Editing a minibinder against Weissella dUTP diphosphatase

The target is dUTP diphosphatase from Weissella: MTELDIAMYLRQTRVMMHDVSMQWETPIGPKQILLNDYLNLDVSLSELAVKTQSVLLNVPGQQPLRDEQEILALYSQAFVQFLTISLKQQWTHLMVMTDEDIAQFERFPQRHLAHQFMGIKTMLLNSYHQKRQADFSHAWRSFLKLGLVELKISQHDLHLAVQENFNDNYA

The starting design is a 64-residue minibinder: SDATFERLLARINAMLDRSPEIGPRRTKAFIDLAWVLFHAREAGDDLSDIERELDALIAEADAS

Every structure and binding outcome here is computed, and none has been measured.

1. With the starting design as the reference, what does T27V do? Prediction: Binding is expected to stay about the same. Thr27, on binder helix 2, only grazes target Gln133, and the similarly sized valine does likewise, so the threonine hydroxyl appears to contribute little. Binder His39 loses its contact with target Lys145 at no evident cost. The edit is not kept.

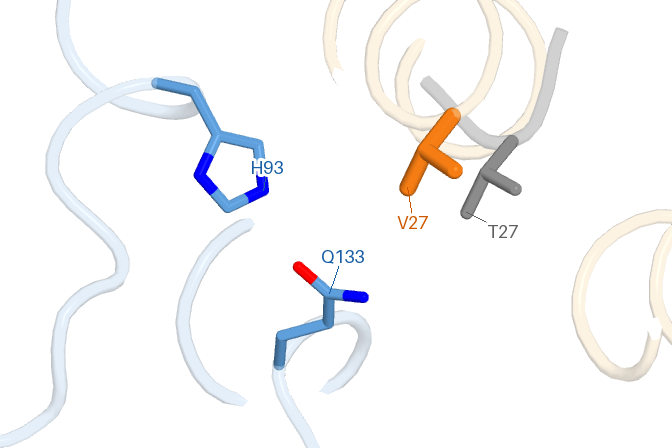
T27V near target His93 and Gln133, with the old side chain in gray, the new one in orange and target residues in blue. Only one of the repeated predictions is pictured each time, with dashes for its possible hydrogen bonds; the description keeps to bonds found in a majority of the models.

2. How does A40S affect the complex? Prediction: Its computed stability is essentially unchanged. Ala40, on binder helix 2, rests against target Phe108, whereas the more polar serine just brushes that ring and target Arg107. The alanine contact seems to be a minor one, and the reference stands.

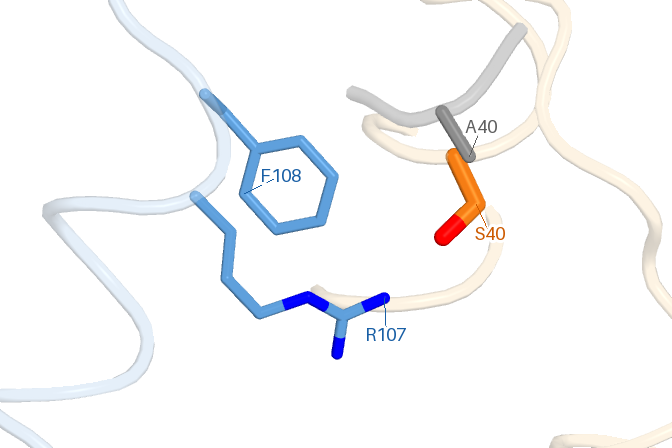
A40S beside target Arg107 and Phe108.

3. What follows from K28E + F38Y? Prediction: The pair is predicted to weaken binding greatly. On helix 2 of the reference, Lys28 forms a salt bridge with target Asp101 and Phe38 lies against target His138. The candidate cannot be placed reliably on the target. Glutamate would face an acid and tyrosine would need room for its hydroxyl, so either edit could be responsible. Both are dropped.

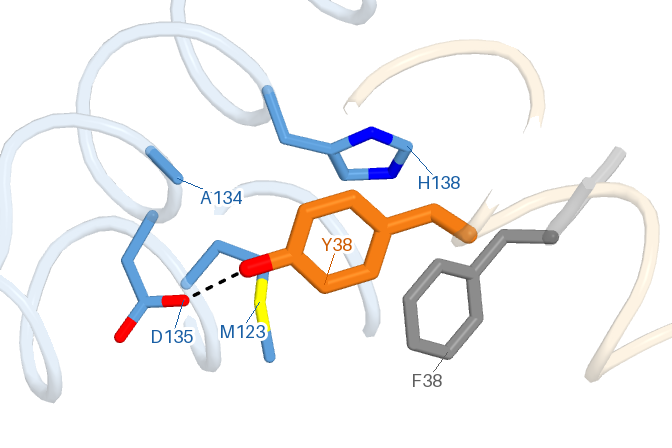
F38Y with target Met123, Ala134, Asp135 and His138.

4. What happens with K28G + F38W at the same positions? Prediction: Modelled binding is sharply reduced, and no dependable binding mode emerges. Glycine cannot make the salt bridge to target Asp101 and tends to loosen helices, while tryptophan may crowd target His138. These effects cannot be separated here, and neither edit is kept.

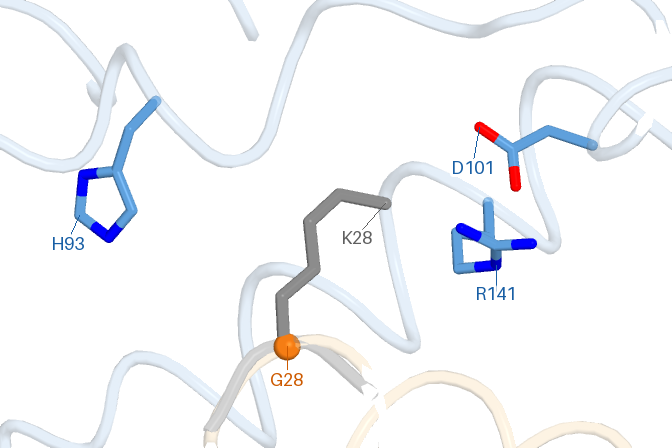
K28G laid onto the reference pose, with target His93, Asp101 and Arg141.

5. How does T27L + K28L fare? Prediction: This candidate is predicted to destabilize the complex severely. Its position on the target is uncertain, leaving no new contacts to examine. Leucine suits a helix but has no charge to offer target Asp101, so the missing lysine is a plausible cause, although the added bulk at binder position 27 may also matter. The reference stays.

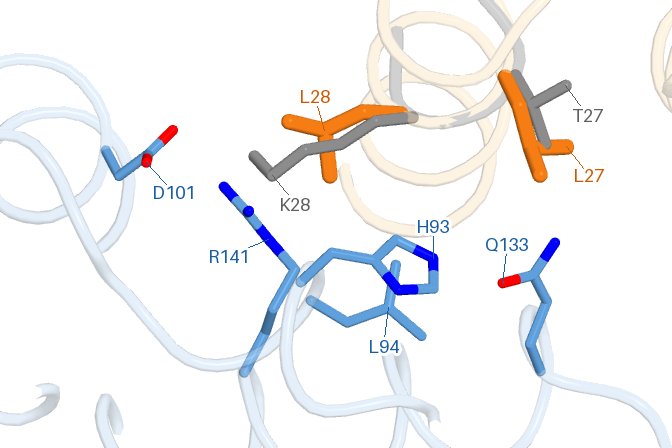
T27L + K28L laid onto the reference pose, with target His93, Leu94, Asp101, Gln133 and Arg141.

6. What is the effect of K28N + W35Q? Prediction: A large loss of binding is predicted. In the reference, Trp35 on helix 2 nestles among target Phe105, Phe108, His138, Arg141 and Lys145 and hydrogen bonds to Ser142. Glutamine lacks that broad aromatic surface, and asparagine lacks the charge of binder Lys28. Either loss might explain why the candidate finds no convincing placement, and it is set aside.

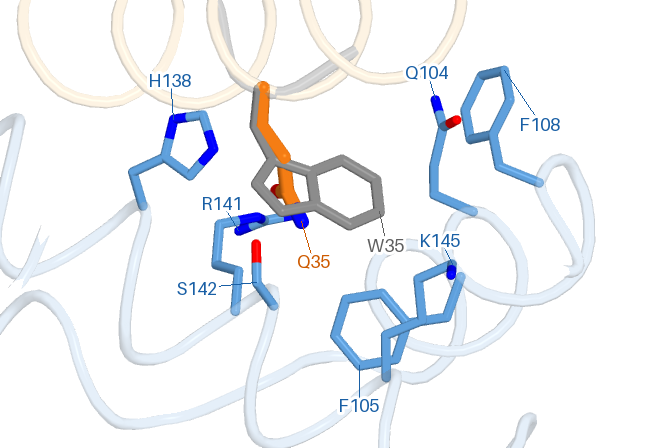
W35Q laid onto the reference pose, with target Gln104, Phe105, Phe108, His138, Arg141, Ser142 and Lys145.

7. Where does T27S + I31F leave the design? Prediction: The edits are predicted to weaken binding. Ile31, on binder helix 2, touches target Ala134; phenylalanine instead meets target His93, Leu94, Gln133 and Ser137, while binder Ser27 has no lasting partner. The binder shifts, bringing its Asn13 to target Arg132 and the Ala134 backbone. However, binder Trp35 trades its hydrogen bond to target Ser142 for simple contact, and binder Asp32 and Ala40 lose their packing against target Arg141 and Phe108, respectively. The new contacts apparently fail to repay those losses. Neither edit is kept.

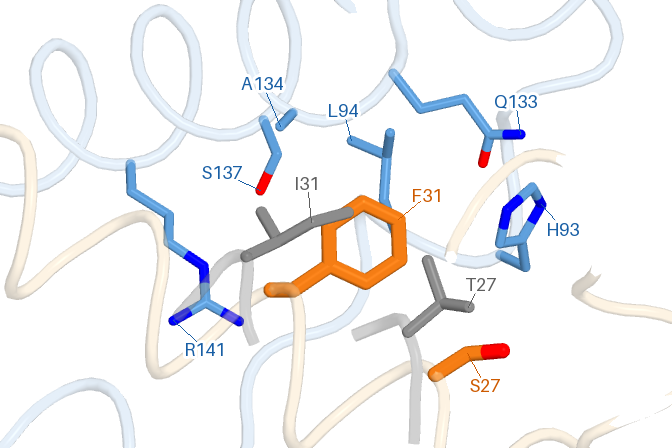
T27S + I31F with target His93, Leu94, Gln133, Ala134, Ser137 and Arg141.

8. What does D62E do to the complex? Prediction: Modelled stability holds roughly level. Position 62 is on binder helix 3, where neither acid makes a persistent contact with the target, so a longer side chain of the same charge has little to alter. Binder His39 again parts from target Lys145, and the reference is retained.

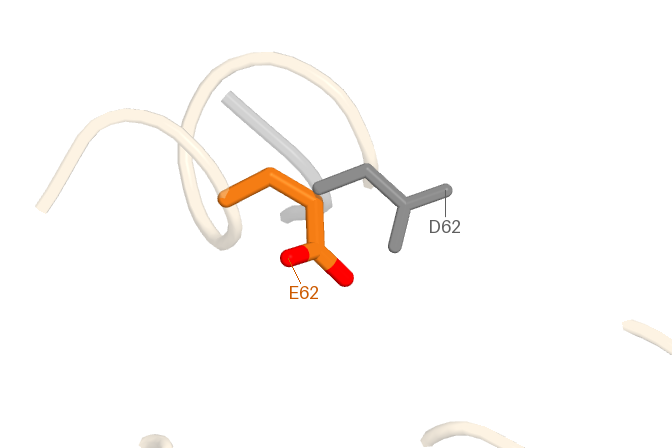
D62E, with no target residue near enough to be drawn.

9. How does D32E + A43W compare with the reference? Prediction: Predicted binding is about equal. On binder helix 2, Glu32 gives up the salt bridge and packing that Asp32 makes with target Arg141, yet remains near the like charge of target Asp101. Binder Ala43 skims target Phe108, and tryptophan there finds no regular partner. The binder moves, so that its Glu6 pairs with target Arg132 and its Asn13 meets target Arg132 and the Gln133 backbone. Meanwhile binder Ile31, Trp35 and His39 lose, respectively, their Ala134 contact, Ser142 hydrogen bond and Lys145 contact on the target. Gains and losses may cancel, and the edits are not adopted.

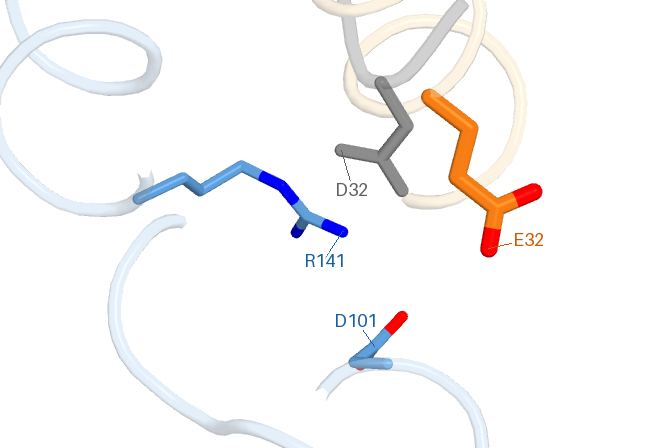
D32E with target Asp101 and Arg141.

10. What comes of F38I + H39F? Prediction: The complex is predicted to be much less stable. In the reference, Phe38 leans on target His138, and His39 on target Phe108 and Lys145; the candidate has no trustworthy arrangement to compare. Isoleucine replaces a flat ring with a branched chain, and phenylalanine removes histidine's polar nitrogens. Either could spoil the fit, and both are discarded.

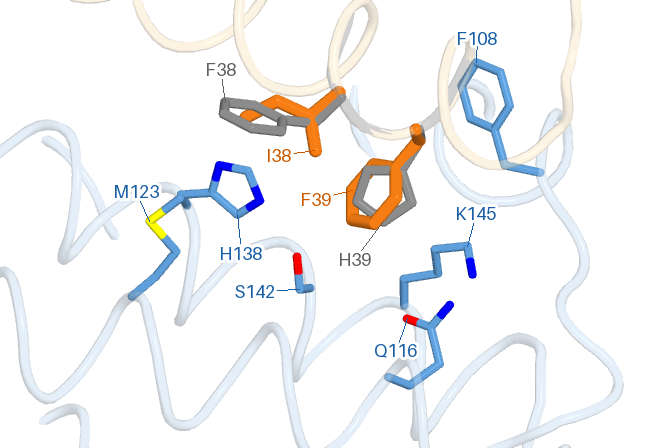
F38I + H39F laid onto the reference pose, with target Phe108, Gln116, Met123, His138, Ser142 and Lys145.

11. What does K28A do on its own? Prediction: It is predicted to weaken binding drastically, leaving the binder without a well-defined position. Losing binder Lys28 is therefore enough for a large drop, probably because its salt bridge to target Asp101 helps locate helix 2, despite the positive target Arg141 nearby. This could account for candidates 3 to 6, though it does not show that their other edits are harmless. Lysine stays.

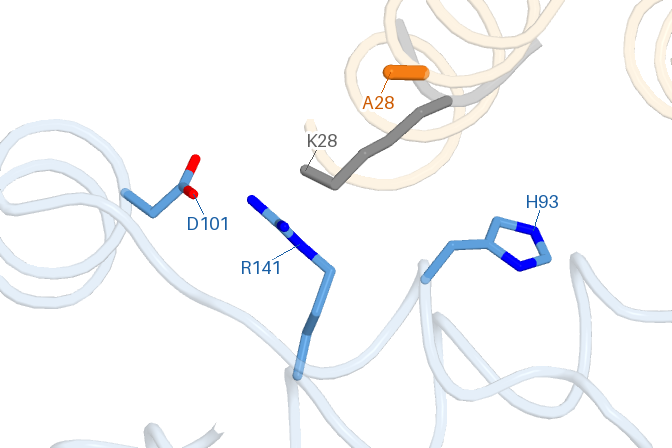
K28A with target His93, Asp101 and Arg141.

12. What is the result of A10D + T27V? Prediction: The pair is predicted to strengthen binding. Ala10, on binder helix 1, has no consistent target contact, whereas aspartate lightly touches target Arg132, a complementary charge. Binder position 27 now grazes target His93 instead of Gln133. As the binder shifts, its Glu6 forms a salt bridge with target Arg132, and its Asn13 lies against that arginine and hydrogen bonds to the target Gln133 backbone. Binder Ile31 and Asp32 lose their packing with target Ala134 and Arg141, and binder Trp35 its hydrogen bond to target Ser142. T27V alone made little difference, which points to A10D or the combination. Engaging helix 1 may help, but candidate 9 gained the same Glu6 and Asn13 contacts without benefit, so they are not a full explanation. This candidate becomes the reference.

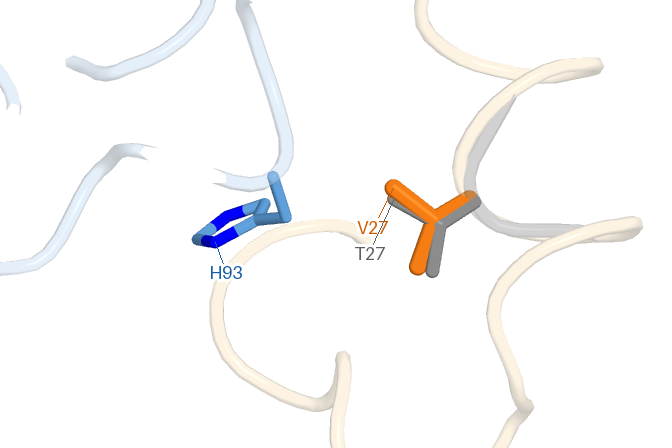
T27V beside target His93, with the old binder laid onto the new pose.

13. How does the new reference respond to W35F? Prediction: Computed binding is reduced. Phenylalanine preserves the contacts of binder Trp35 with target Phe105, Phe108, His138 and Arg141, but no longer reaches Ser142 or Lys145. The smaller ring seems to fill this site incompletely, suggesting that aromatic character alone is insufficient. Tryptophan is retained.

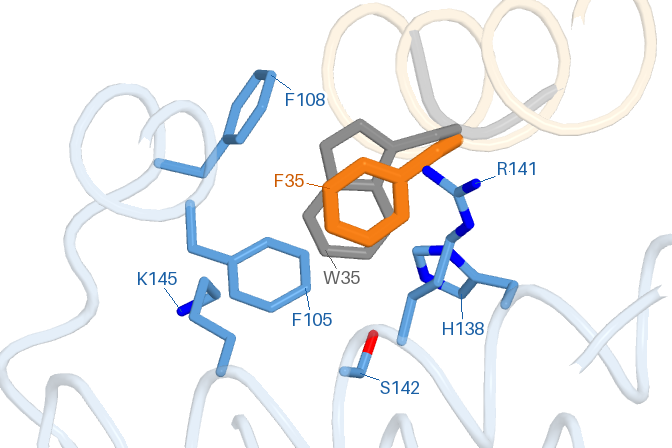
W35F among target Phe105, Phe108, His138, Arg141, Ser142 and Lys145.

14. What happens when K28E is made alone? Prediction: The edit is predicted to destabilize the complex strongly. The salt bridge to target Asp101 gives way to two negative charges close together. Repulsion probably contributes, but since alanine also fares badly, the shared explanation is more likely the loss of the long, positive side chain. The reference keeps its lysine.

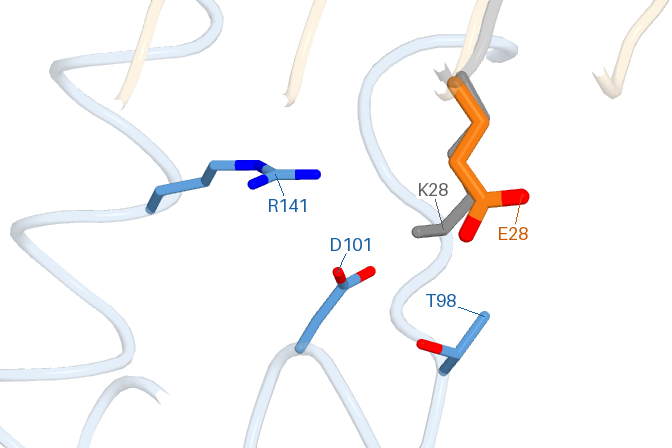
K28E with target Thr98, Asp101 and Arg141.

15. How does D32Y + F38Q turn out? Prediction: Predicted binding falls steeply. In the reference, Asp32 forms a salt bridge with target Arg141, and Phe38 sits against target Met123, Asp135 and His138. The candidate removes both the charge and that ring, and its placement is unresolved. Candidate 9 tolerated losing the salt bridge, which casts suspicion on F38Q, but a bulky tyrosine could be disruptive too. Neither edit is carried forward.

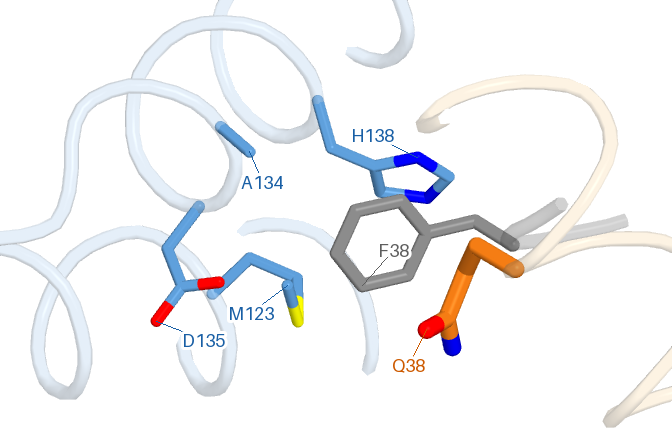
F38Q with target Met123, Ala134, Asp135 and His138.

16. What effect does W35D have? Prediction: Weaker binding is predicted. Binder Asp35 hydrogen bonds to target His138 and lies against target Arg141 in a salt bridge, but gives up target Phe105, Phe108, Ser142 and Lys145. Together with W35F, this suggests that the site rewards broad coverage, which a well-matched charge does not replace. The reference is unchanged.

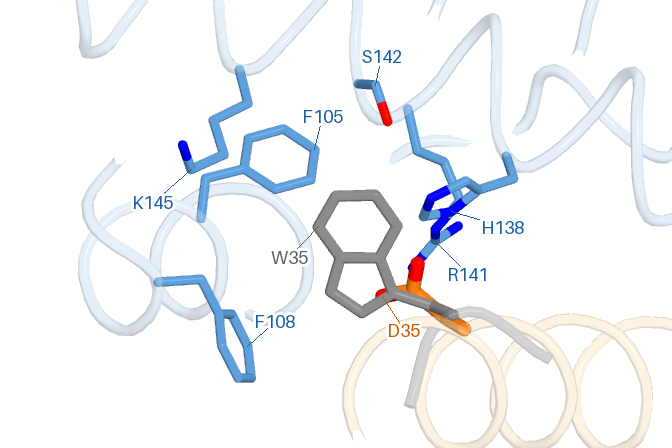
W35D among target Phe105, Phe108, His138, Arg141, Ser142 and Lys145.

17. What does S19A do? Prediction: It is predicted to stabilize the complex. Ser19, on binder helix 1, makes only glancing contact with target His93. Alanine settles against that ring, and binder Val27 now does too. Removing the hydroxyl plausibly gives the histidine a snugger nonpolar surface, and alanine's preference for helices may also help. The edit is kept.

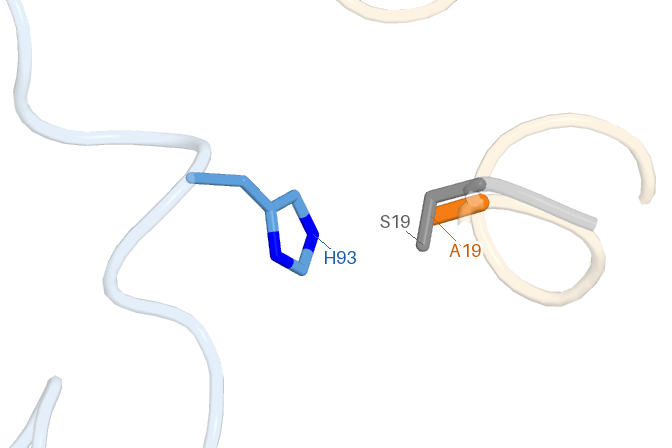
S19A beside target His93.

The best design overall carries A10D + S19A + T27V and is predicted to bind far better than the start, with a confidently modelled interface: SDATFERLLDRINAMLDRAPEIGPRRVKAFIDLAWVLFHAREAGDDLSDIERELDALIAEADAS

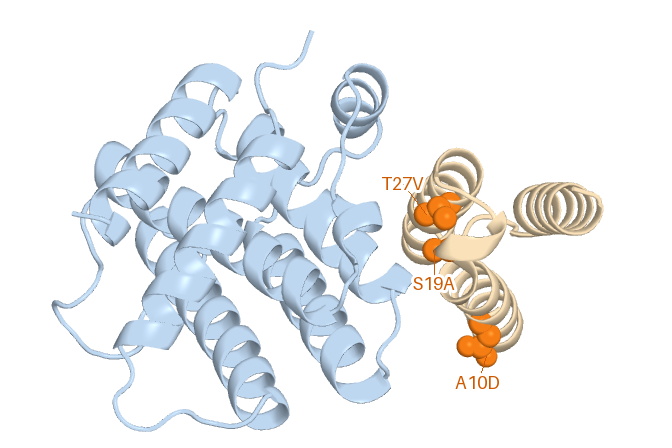
The whole final complex, with the target in pale blue, the binder in pale orange and the side chains that differ from the start as orange spheres.

What does this target want from a binder? On binder helix 2, the predictions favor a long positive side chain at position 28, lysine, to pair with target Asp101, and tryptophan at position 35 to span target Phe105, Phe108, His138, Arg141, Ser142 and Lys145. Single edits support both. They also favor keeping binder Phe38 against target Met123 and His138, although it is only ever changed alongside another residue. Binder Asp32 pairs with target Arg141, and binder His39 meets target Phe108 and His138, but their individual importance is unsettled.

The predicted gains accompany closer engagement of binder helix 1: acids at positions 6 and 10 near target Arg132, Asn13 hydrogen bonding to the backbone of target Gln133 and Ala134, and a small nonpolar Ala19 joining Val27 of helix 2 against target His93. The predictions disfavor removing or reversing the charge at binder position 28, shrinking position 35 and, less certainly, replacing Phe38 or enlarging Ile31, which ends up against target Leu94. The edits tried at binder positions 40, 43 and 62 bring no predicted advantage.